# Minibinder variants against a Desulfovibrionales anti-sigma factor antagonist

The target is an anti-sigma factor antagonist from Desulfovibrionales.

Target sequence: MQIDVSQIQDIVVIKPSGSMDATTTNIFVNACQESLDAGAVKILIDLAGIEYMSSAGLRGILTLLKGSRAKKVPVAFCNLQPMVSEVFKISGFTAMMPIYDTAEAALAKL

Starting binder sequence: MSEIEELLEKLKKIAEADSPEEQVKEYFEIEKDLPDDELKNIAFLAALALIVRKAKNEEERKRAFELFIEKVPN

Structure prediction before any mutation:
């Protein structure tokens, strides 16, 4: 799993690539936690590079949200591939989180 | 009955509880005692589907989701 971290204005953009499963989710969660610890004030998770997300990956998303809410840091998601979108829908995540079609749409709303 | 089938039956009964608070509390009590991470992950997805996705109304769905965030282990 590769994770690209960048910043656009006051928004930290975290872009993981590959699969988010039981063997890789900790790498993603740790990168998110490091950004929170470094003082990120807004986070965008760009999922364009994620081909697959397991239930371990969904747990990682909740762990990210737990950390971000403790620090009052808004988090949005964008660029969900079709399989990931279906997993978010089945779990009930789709209606409960800010999800956008594109990074541009997400950046405009954060 | 297989371990997975028994787990799913427990989760269905938990989802019939009266409140999201009790549902999510009971779920995490079961999860901590599961023997391996694969079963915990299967249970987690099933619990999200049964408790959050299938919540009776939008208010309960939002509350259940927030409780999962609060109680997920670090």

All structures and binding effects described here are computed predictions, not measurements.

## Round 1: Phe65 and Asn74

Leucine in place of binder Phe65, with histidine in place of Asn74, appears in the prediction to impair binding severely. In helix 4, Phe65 touches target Leu62, Leu65, Phe93, Met96 and Met97, whereas leucine reaches only Phe93 and Met96, probably underfilling this hydrophobic patch. Terminal His74 also loses the hydrogen bond to target Lys66. The starting design remains the reference.

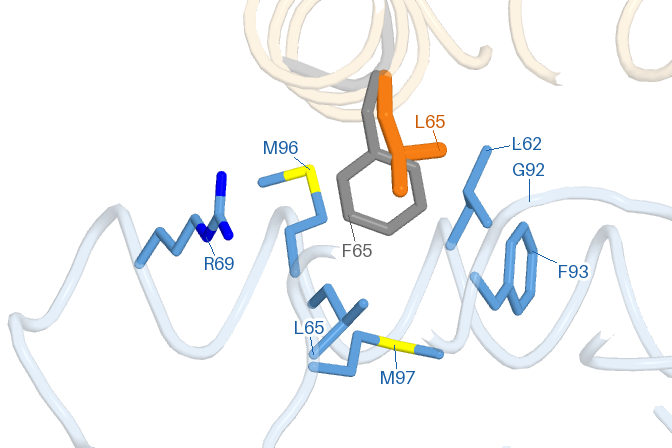
Leucine in place of binder Phe65 near target Leu62, Phe93 and Met96, with the old side chain gray, the new one orange and target residues blue. In every panel, a dashed line is a polar contact in that particular model; the description keeps to bonds found in a majority of the models.

## Round 2: Leu45, Leu48 and Glu70

With phenylalanine in place of both Leu45 and Leu48, and leucine in place of Glu70, the binder's predicted grip loosens. In helix 3, Phe45 settles against target Ser55 and Leu58, and Phe48 adds target Leu62 to its partners. Leu70 keeps the backbone hydrogen bond to target Lys66, but binder Asn74 loses its own. No single cause stands out.

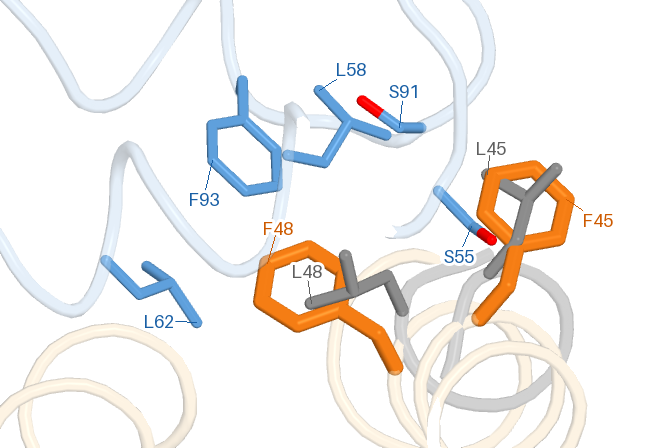
Phenylalanine in place of binder Leu45 and Leu48, near target Ser55, Leu58, Leu62 and Phe93.

## Round 3: Arg61

The computed effect of histidine in place of binder Arg61 is a reduction in binding. This helix 4 position still touches target Met96 and gains a hydrogen bond to the backbone of target Gly92, so the contacts do not explain the decline.

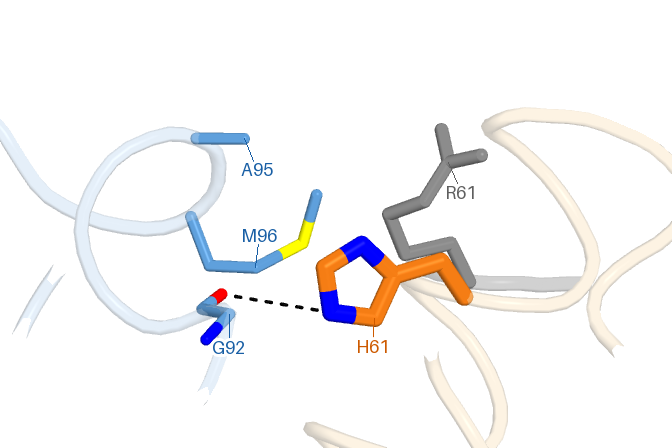
Histidine in place of binder Arg61, near target Gly92 and Met96.

## Round 4: Ile69

Glutamine in place of binder Ile69 puts predicted binding far below the reference. Isoleucine lies against target Leu65, Lys66 and Arg69, while the variant cannot be placed reliably. A polar amide probably suits the leucine and the aliphatic stems of those basic residues poorly.

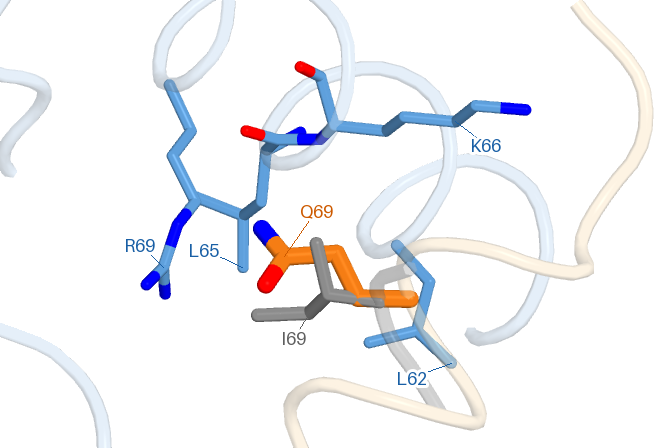
Glutamine in place of binder Ile69, near target Leu65, Lys66 and Arg69.

## Round 5: Glu58 and Ile69

Tyrosine in place of binder Glu58, with valine in place of Ile69, is predicted to improve binding. Glu58 has no lasting partner, but Tyr58 meets target Met96, whose sulfur-bearing side chain suits aromatic rings. Val69 stays nonpolar and keeps isoleucine's contacts. Elsewhere, binder Arg53 bonds to the backbone of target Lys89, and binder Phe68 reaches target Leu62. Both replacements enter the reference, their separate contributions unknown.

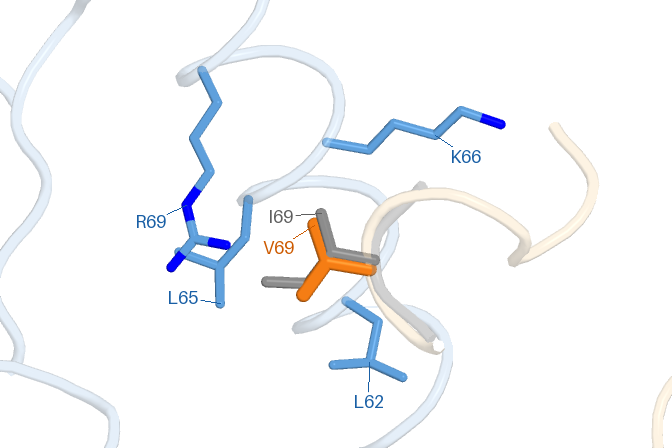
Valine in place of binder Ile69, near target Leu65, Lys66 and Arg69.

## Round 6: Phe44 and Leu48

The modelled grip loosens sharply with histidine in place of binder Phe44 and methionine in place of Leu48. His44 hydrogen-bonds to target Arg59 but leaves target Ser55 and Leu58, while Met48 trades target Ser91 for Leu62. The new bond may not repay the lost nonpolar coverage, though either replacement could be responsible.

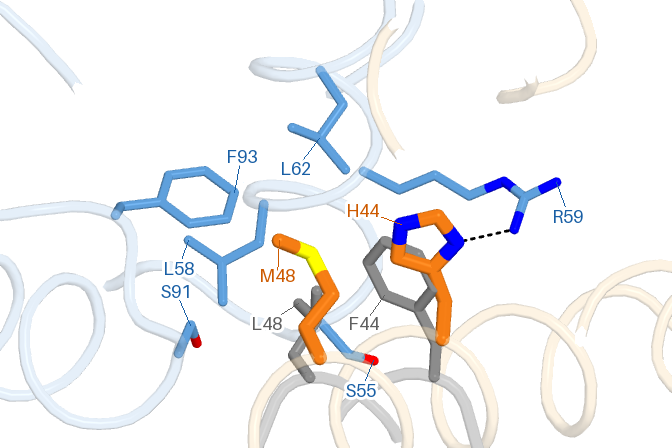
Histidine in place of binder Phe44 and methionine in place of Leu48, near target Leu58, Arg59, Leu62 and Phe93.

## Round 7: Phe68, Glu70 and Lys71

The predicted effect of leucine in place of binder Phe68, arginine in place of Glu70 and glutamine in place of Lys71 is a large reduction in binding. Leu68 only grazes target Leu62, which the larger ring contacts firmly. Arg70 retains the backbone bond to target Lys66, and binder position 71 has no stable partner in either form.

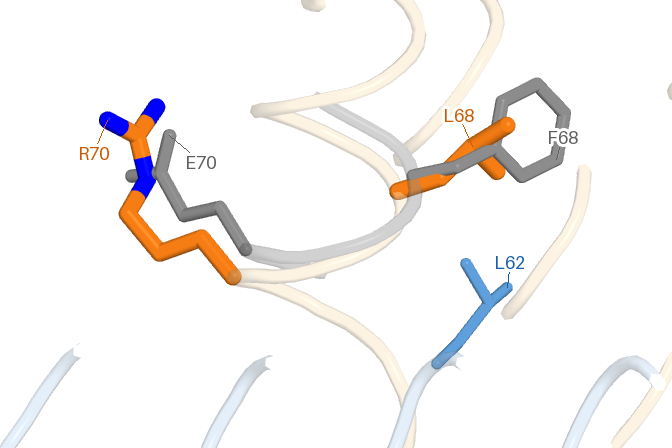
Leucine in place of binder Phe68 and arginine in place of Glu70, with target Leu62.

## Round 8: Glu70

Arginine in place of binder Glu70, alone, places predicted binding below the reference. The backbone bond to target Lys66 survives, so the cost may be electrostatic, since this end of helix 4 faces basic target Lys66 and Arg69. The drop is smaller than in round 7, suggesting that Leu68 or Gln71 adds to the loss there.

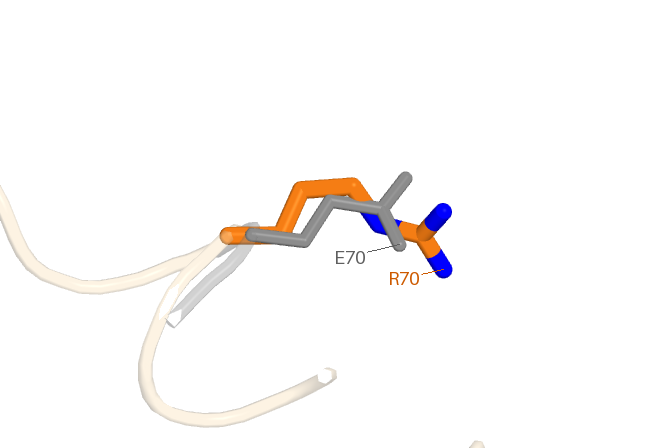
Arginine in place of binder Glu70, with no target residue near enough to draw.

## Round 9: Arg53 and Arg61

Alanine in place of binder Arg53, with aspartate in place of Arg61, is expected to impair binding greatly. Arg53, in helix 3, bonds to the backbone of target Lys89 and rests against target Ile90 and Gly92. Alanine keeps none of this, a plausible cause, although Asp61 may contribute despite still touching target Met96.

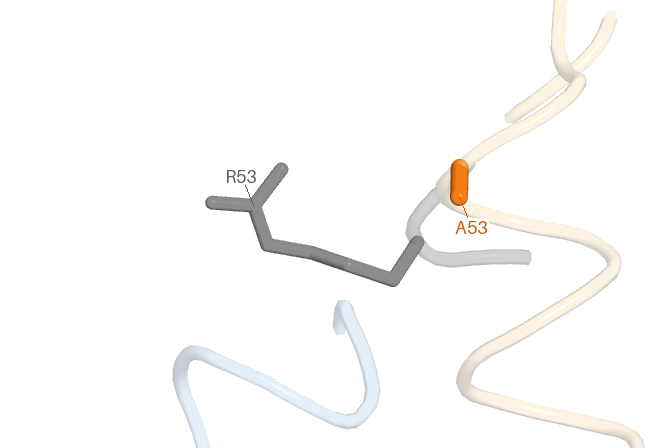
Alanine in place of binder Arg53, with the old binder overlaid on the new pose and no target residue near enough to draw.

## Round 10: Leu48, Phe65 and Glu70

With arginine in place of Leu48, alanine in place of Phe65 and isoleucine in place of Glu70, the binder's computed grip loosens drastically. No dependable pose emerges. Likely reasons include a charge introduced beside target Phe93 and the removal of the ring that covers the hydrophobic patch.

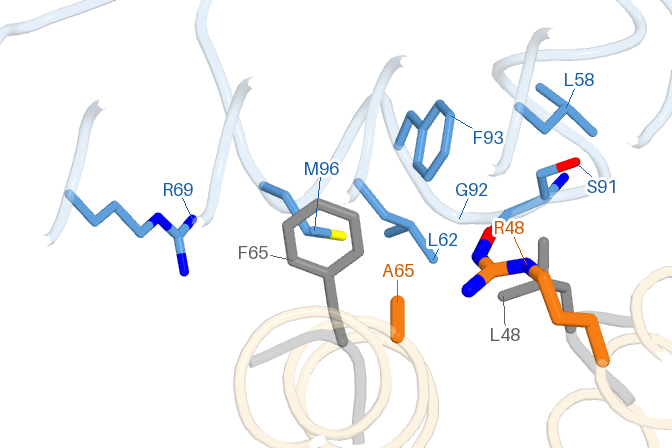
Arginine in place of binder Leu48 and alanine in place of Phe65, near target Leu62, Phe93 and Met96.

## Round 11: Phe68, Glu70 and Asn74

The modelled effect of proline in place of binder Phe68, glutamine in place of Glu70 and aspartate in place of Asn74 is a steep reduction in binding. The variant's placement is uncertain. Proline removes the ring that meets target Leu62 and may distort helix 4, but its effect is not isolated.

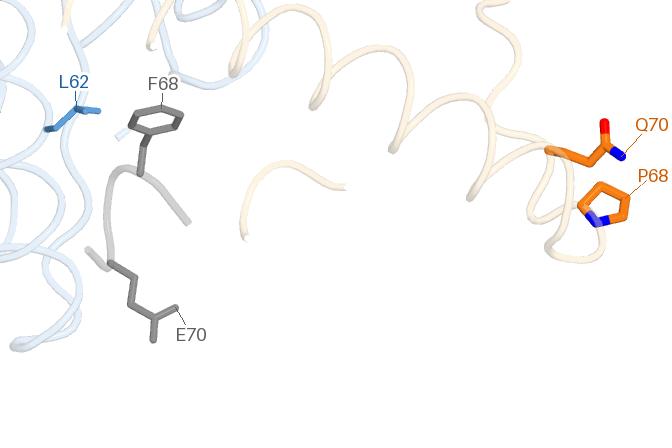
Proline in place of binder Phe68 and glutamine in place of Glu70, overlaid on the earlier pose with target Leu62.

## Round 12: Phe44

Leucine in place of binder Phe44 puts predicted binding above the reference. Leucine keeps target Arg59 and Leu62 but gives up Ser55 and Leu58. Binder Lys40 and Asn41 gain hydrogen bonds to target Arg59, and Asn41 touches target Ala56. A smaller side chain that is still nonpolar may let this part of helix 3 seat better. Leu44 joins the reference.

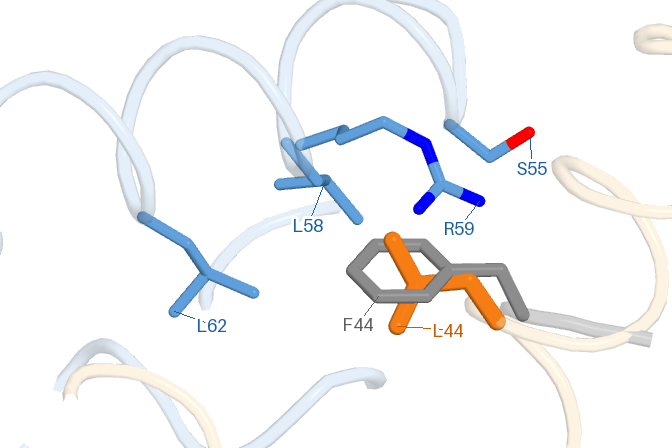
Leucine in place of binder Phe44, near target Ser55, Leu58, Arg59 and Leu62.

## Round 13: Asn41, Leu44 and Val52

Phenylalanine in place of binder Asn41, aspartate in place of Leu44 and arginine in place of Val52 appear to impair modelled binding heavily. Phe41 loses the hydrogen bonds to target Ser55 and Arg59. Asp44 forms a salt bridge with target Arg59 but leaves Leu62, and Arg52 bonds to the backbone of target Ile90 and Ser91. These gains seemingly fail to offset the losses, which include binder Leu48's contact with target Phe93.

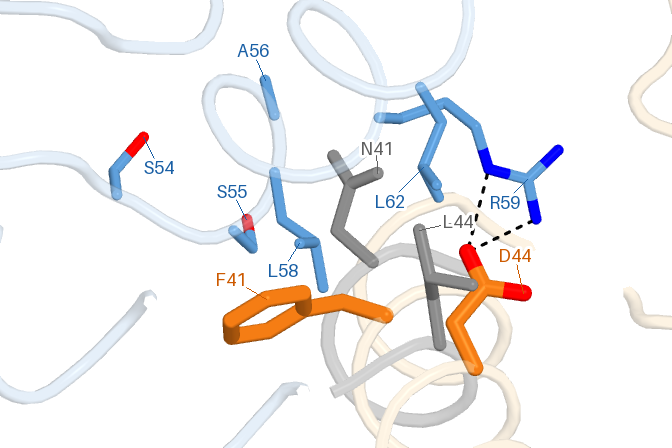
Phenylalanine in place of binder Asn41 and aspartate in place of Leu44, near target Ser55, Arg59 and Leu62.

## Round 14: Asp37

With glutamate in place of binder Asp37, the predicted grip neither tightens nor loosens appreciably. This helix 3 position keeps its charge and makes no lasting target contact either way. The reference retains Asp37.

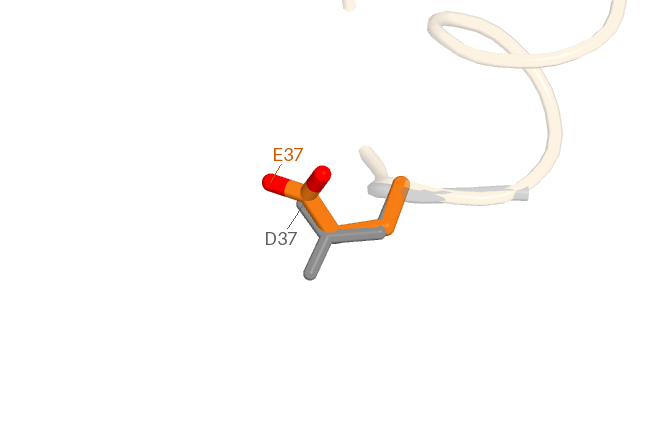
Glutamate in place of binder Asp37, with no target residue near enough to draw.

## Round 15: Leu44

The computed effect of arginine in place of binder Leu44 is a large reduction in binding. The complex has no reliable arrangement. Arginine would bring a positive charge beside target Arg59 and Leu62, probably suiting neither.

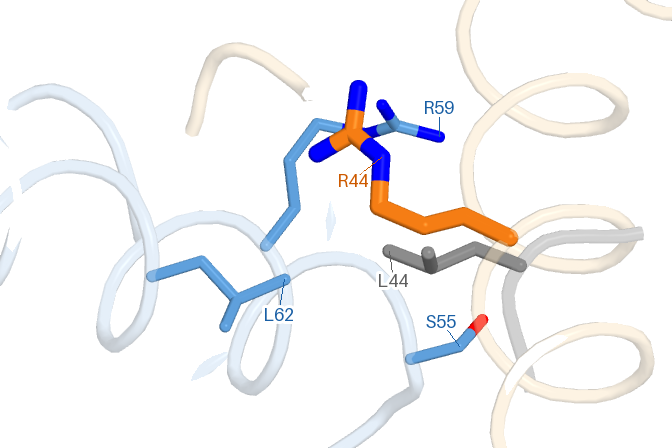
Arginine in place of binder Leu44, overlaid on the earlier pose with target Ser55, Arg59 and Leu62.

## Round 16: Tyr27 and Asn74

Isoleucine in place of binder Tyr27, with aspartate in place of Asn74, leaves predicted binding far below the reference. Asp74 gains a salt bridge with target Lys66, while Ile27, in helix 2, loses a faint contact with target Arg59. Binder Lys40 and Asn41 lose their backbone bonds to target Arg59 and Ser55, respectively, which may outweigh the new bridge.

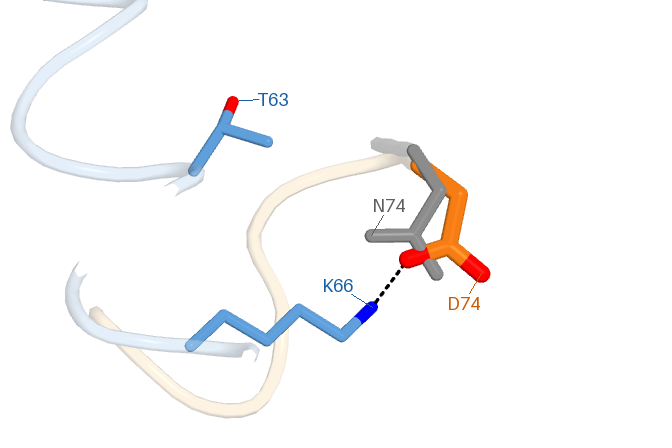
Aspartate in place of binder Asn74, near target Thr63 and Lys66.

## Round 17: Leu11, Leu45 and Ala49

Isoleucine in place of binder Leu11, phenylalanine in place of Leu45 and valine in place of Ala49 are predicted to improve binding. Phe45 rests against target Ser55, Leu58 and Ile90, which leucine only brushes. Val49 skims target Ile90, and Ile11, in helix 1, has no target partner. Better filling by the ring is plausible but unproven, as Phe45 also appears, with different neighbors, in the unfavorable round 2. All three replacements are kept.

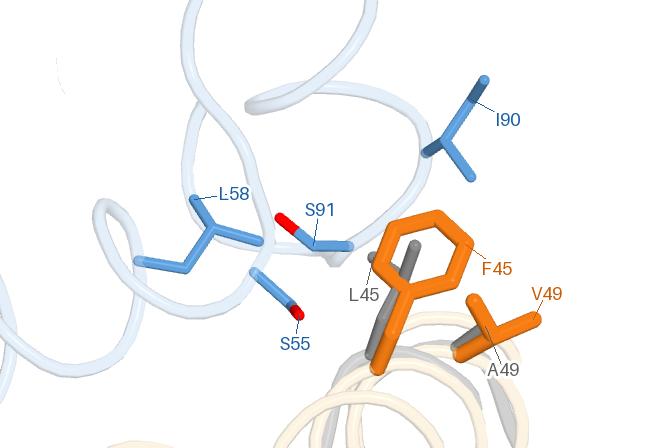
Phenylalanine in place of binder Leu45 and valine in place of Ala49, near target Ser55, Leu58 and Ile90.

## Final design and target preferences

The best design comes from round 17 and carries Ile11, Leu44, Phe45, Val49, Tyr58 and Val69. Its interface is confidently modelled, and its predicted binding is far better than that of the starting design.

Final binder sequence: MSEIEELLEKIKKIAEADSPEEQVKEYFEIEKDLPDDELKNIALFAALVLIVRKAKNYEERKRAFELFVEKVPN

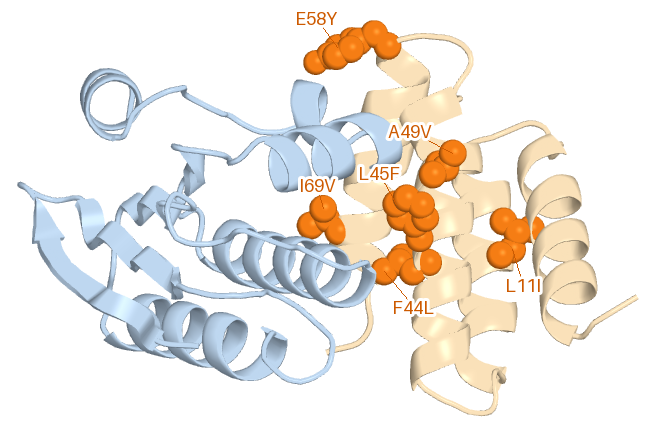
The final complex, with the target pale blue, the binder pale orange and side chains that differ from the start as orange spheres.

The predictions favor nonpolar coverage of target Leu58, Leu62, Leu65, Ile90, Phe93 and Met96 by binder helices 3 and 4. The clearest preferences are leucine at binder position 44 and a branched nonpolar residue at 69. Leu48 and aromatic rings at 45, 58, 65 and 68 are also favored, on evidence from combined replacements only.

Around this core, the predictions favor keeping the binder's polar contacts: Glu31, Lys40 and Asn41 with target Arg59, Arg53 with the backbone of target Lys89, and Glu66 with target Arg69. Binder Arg61 and Glu70 fare better than the alternatives tried. The predictions argue against polar or charged residues at binder positions 44, 48 and 69, smaller side chains at 53, 65 and 68, and positive charge at 70, and they disfavor trading nonpolar contact for a new hydrogen bond or salt bridge.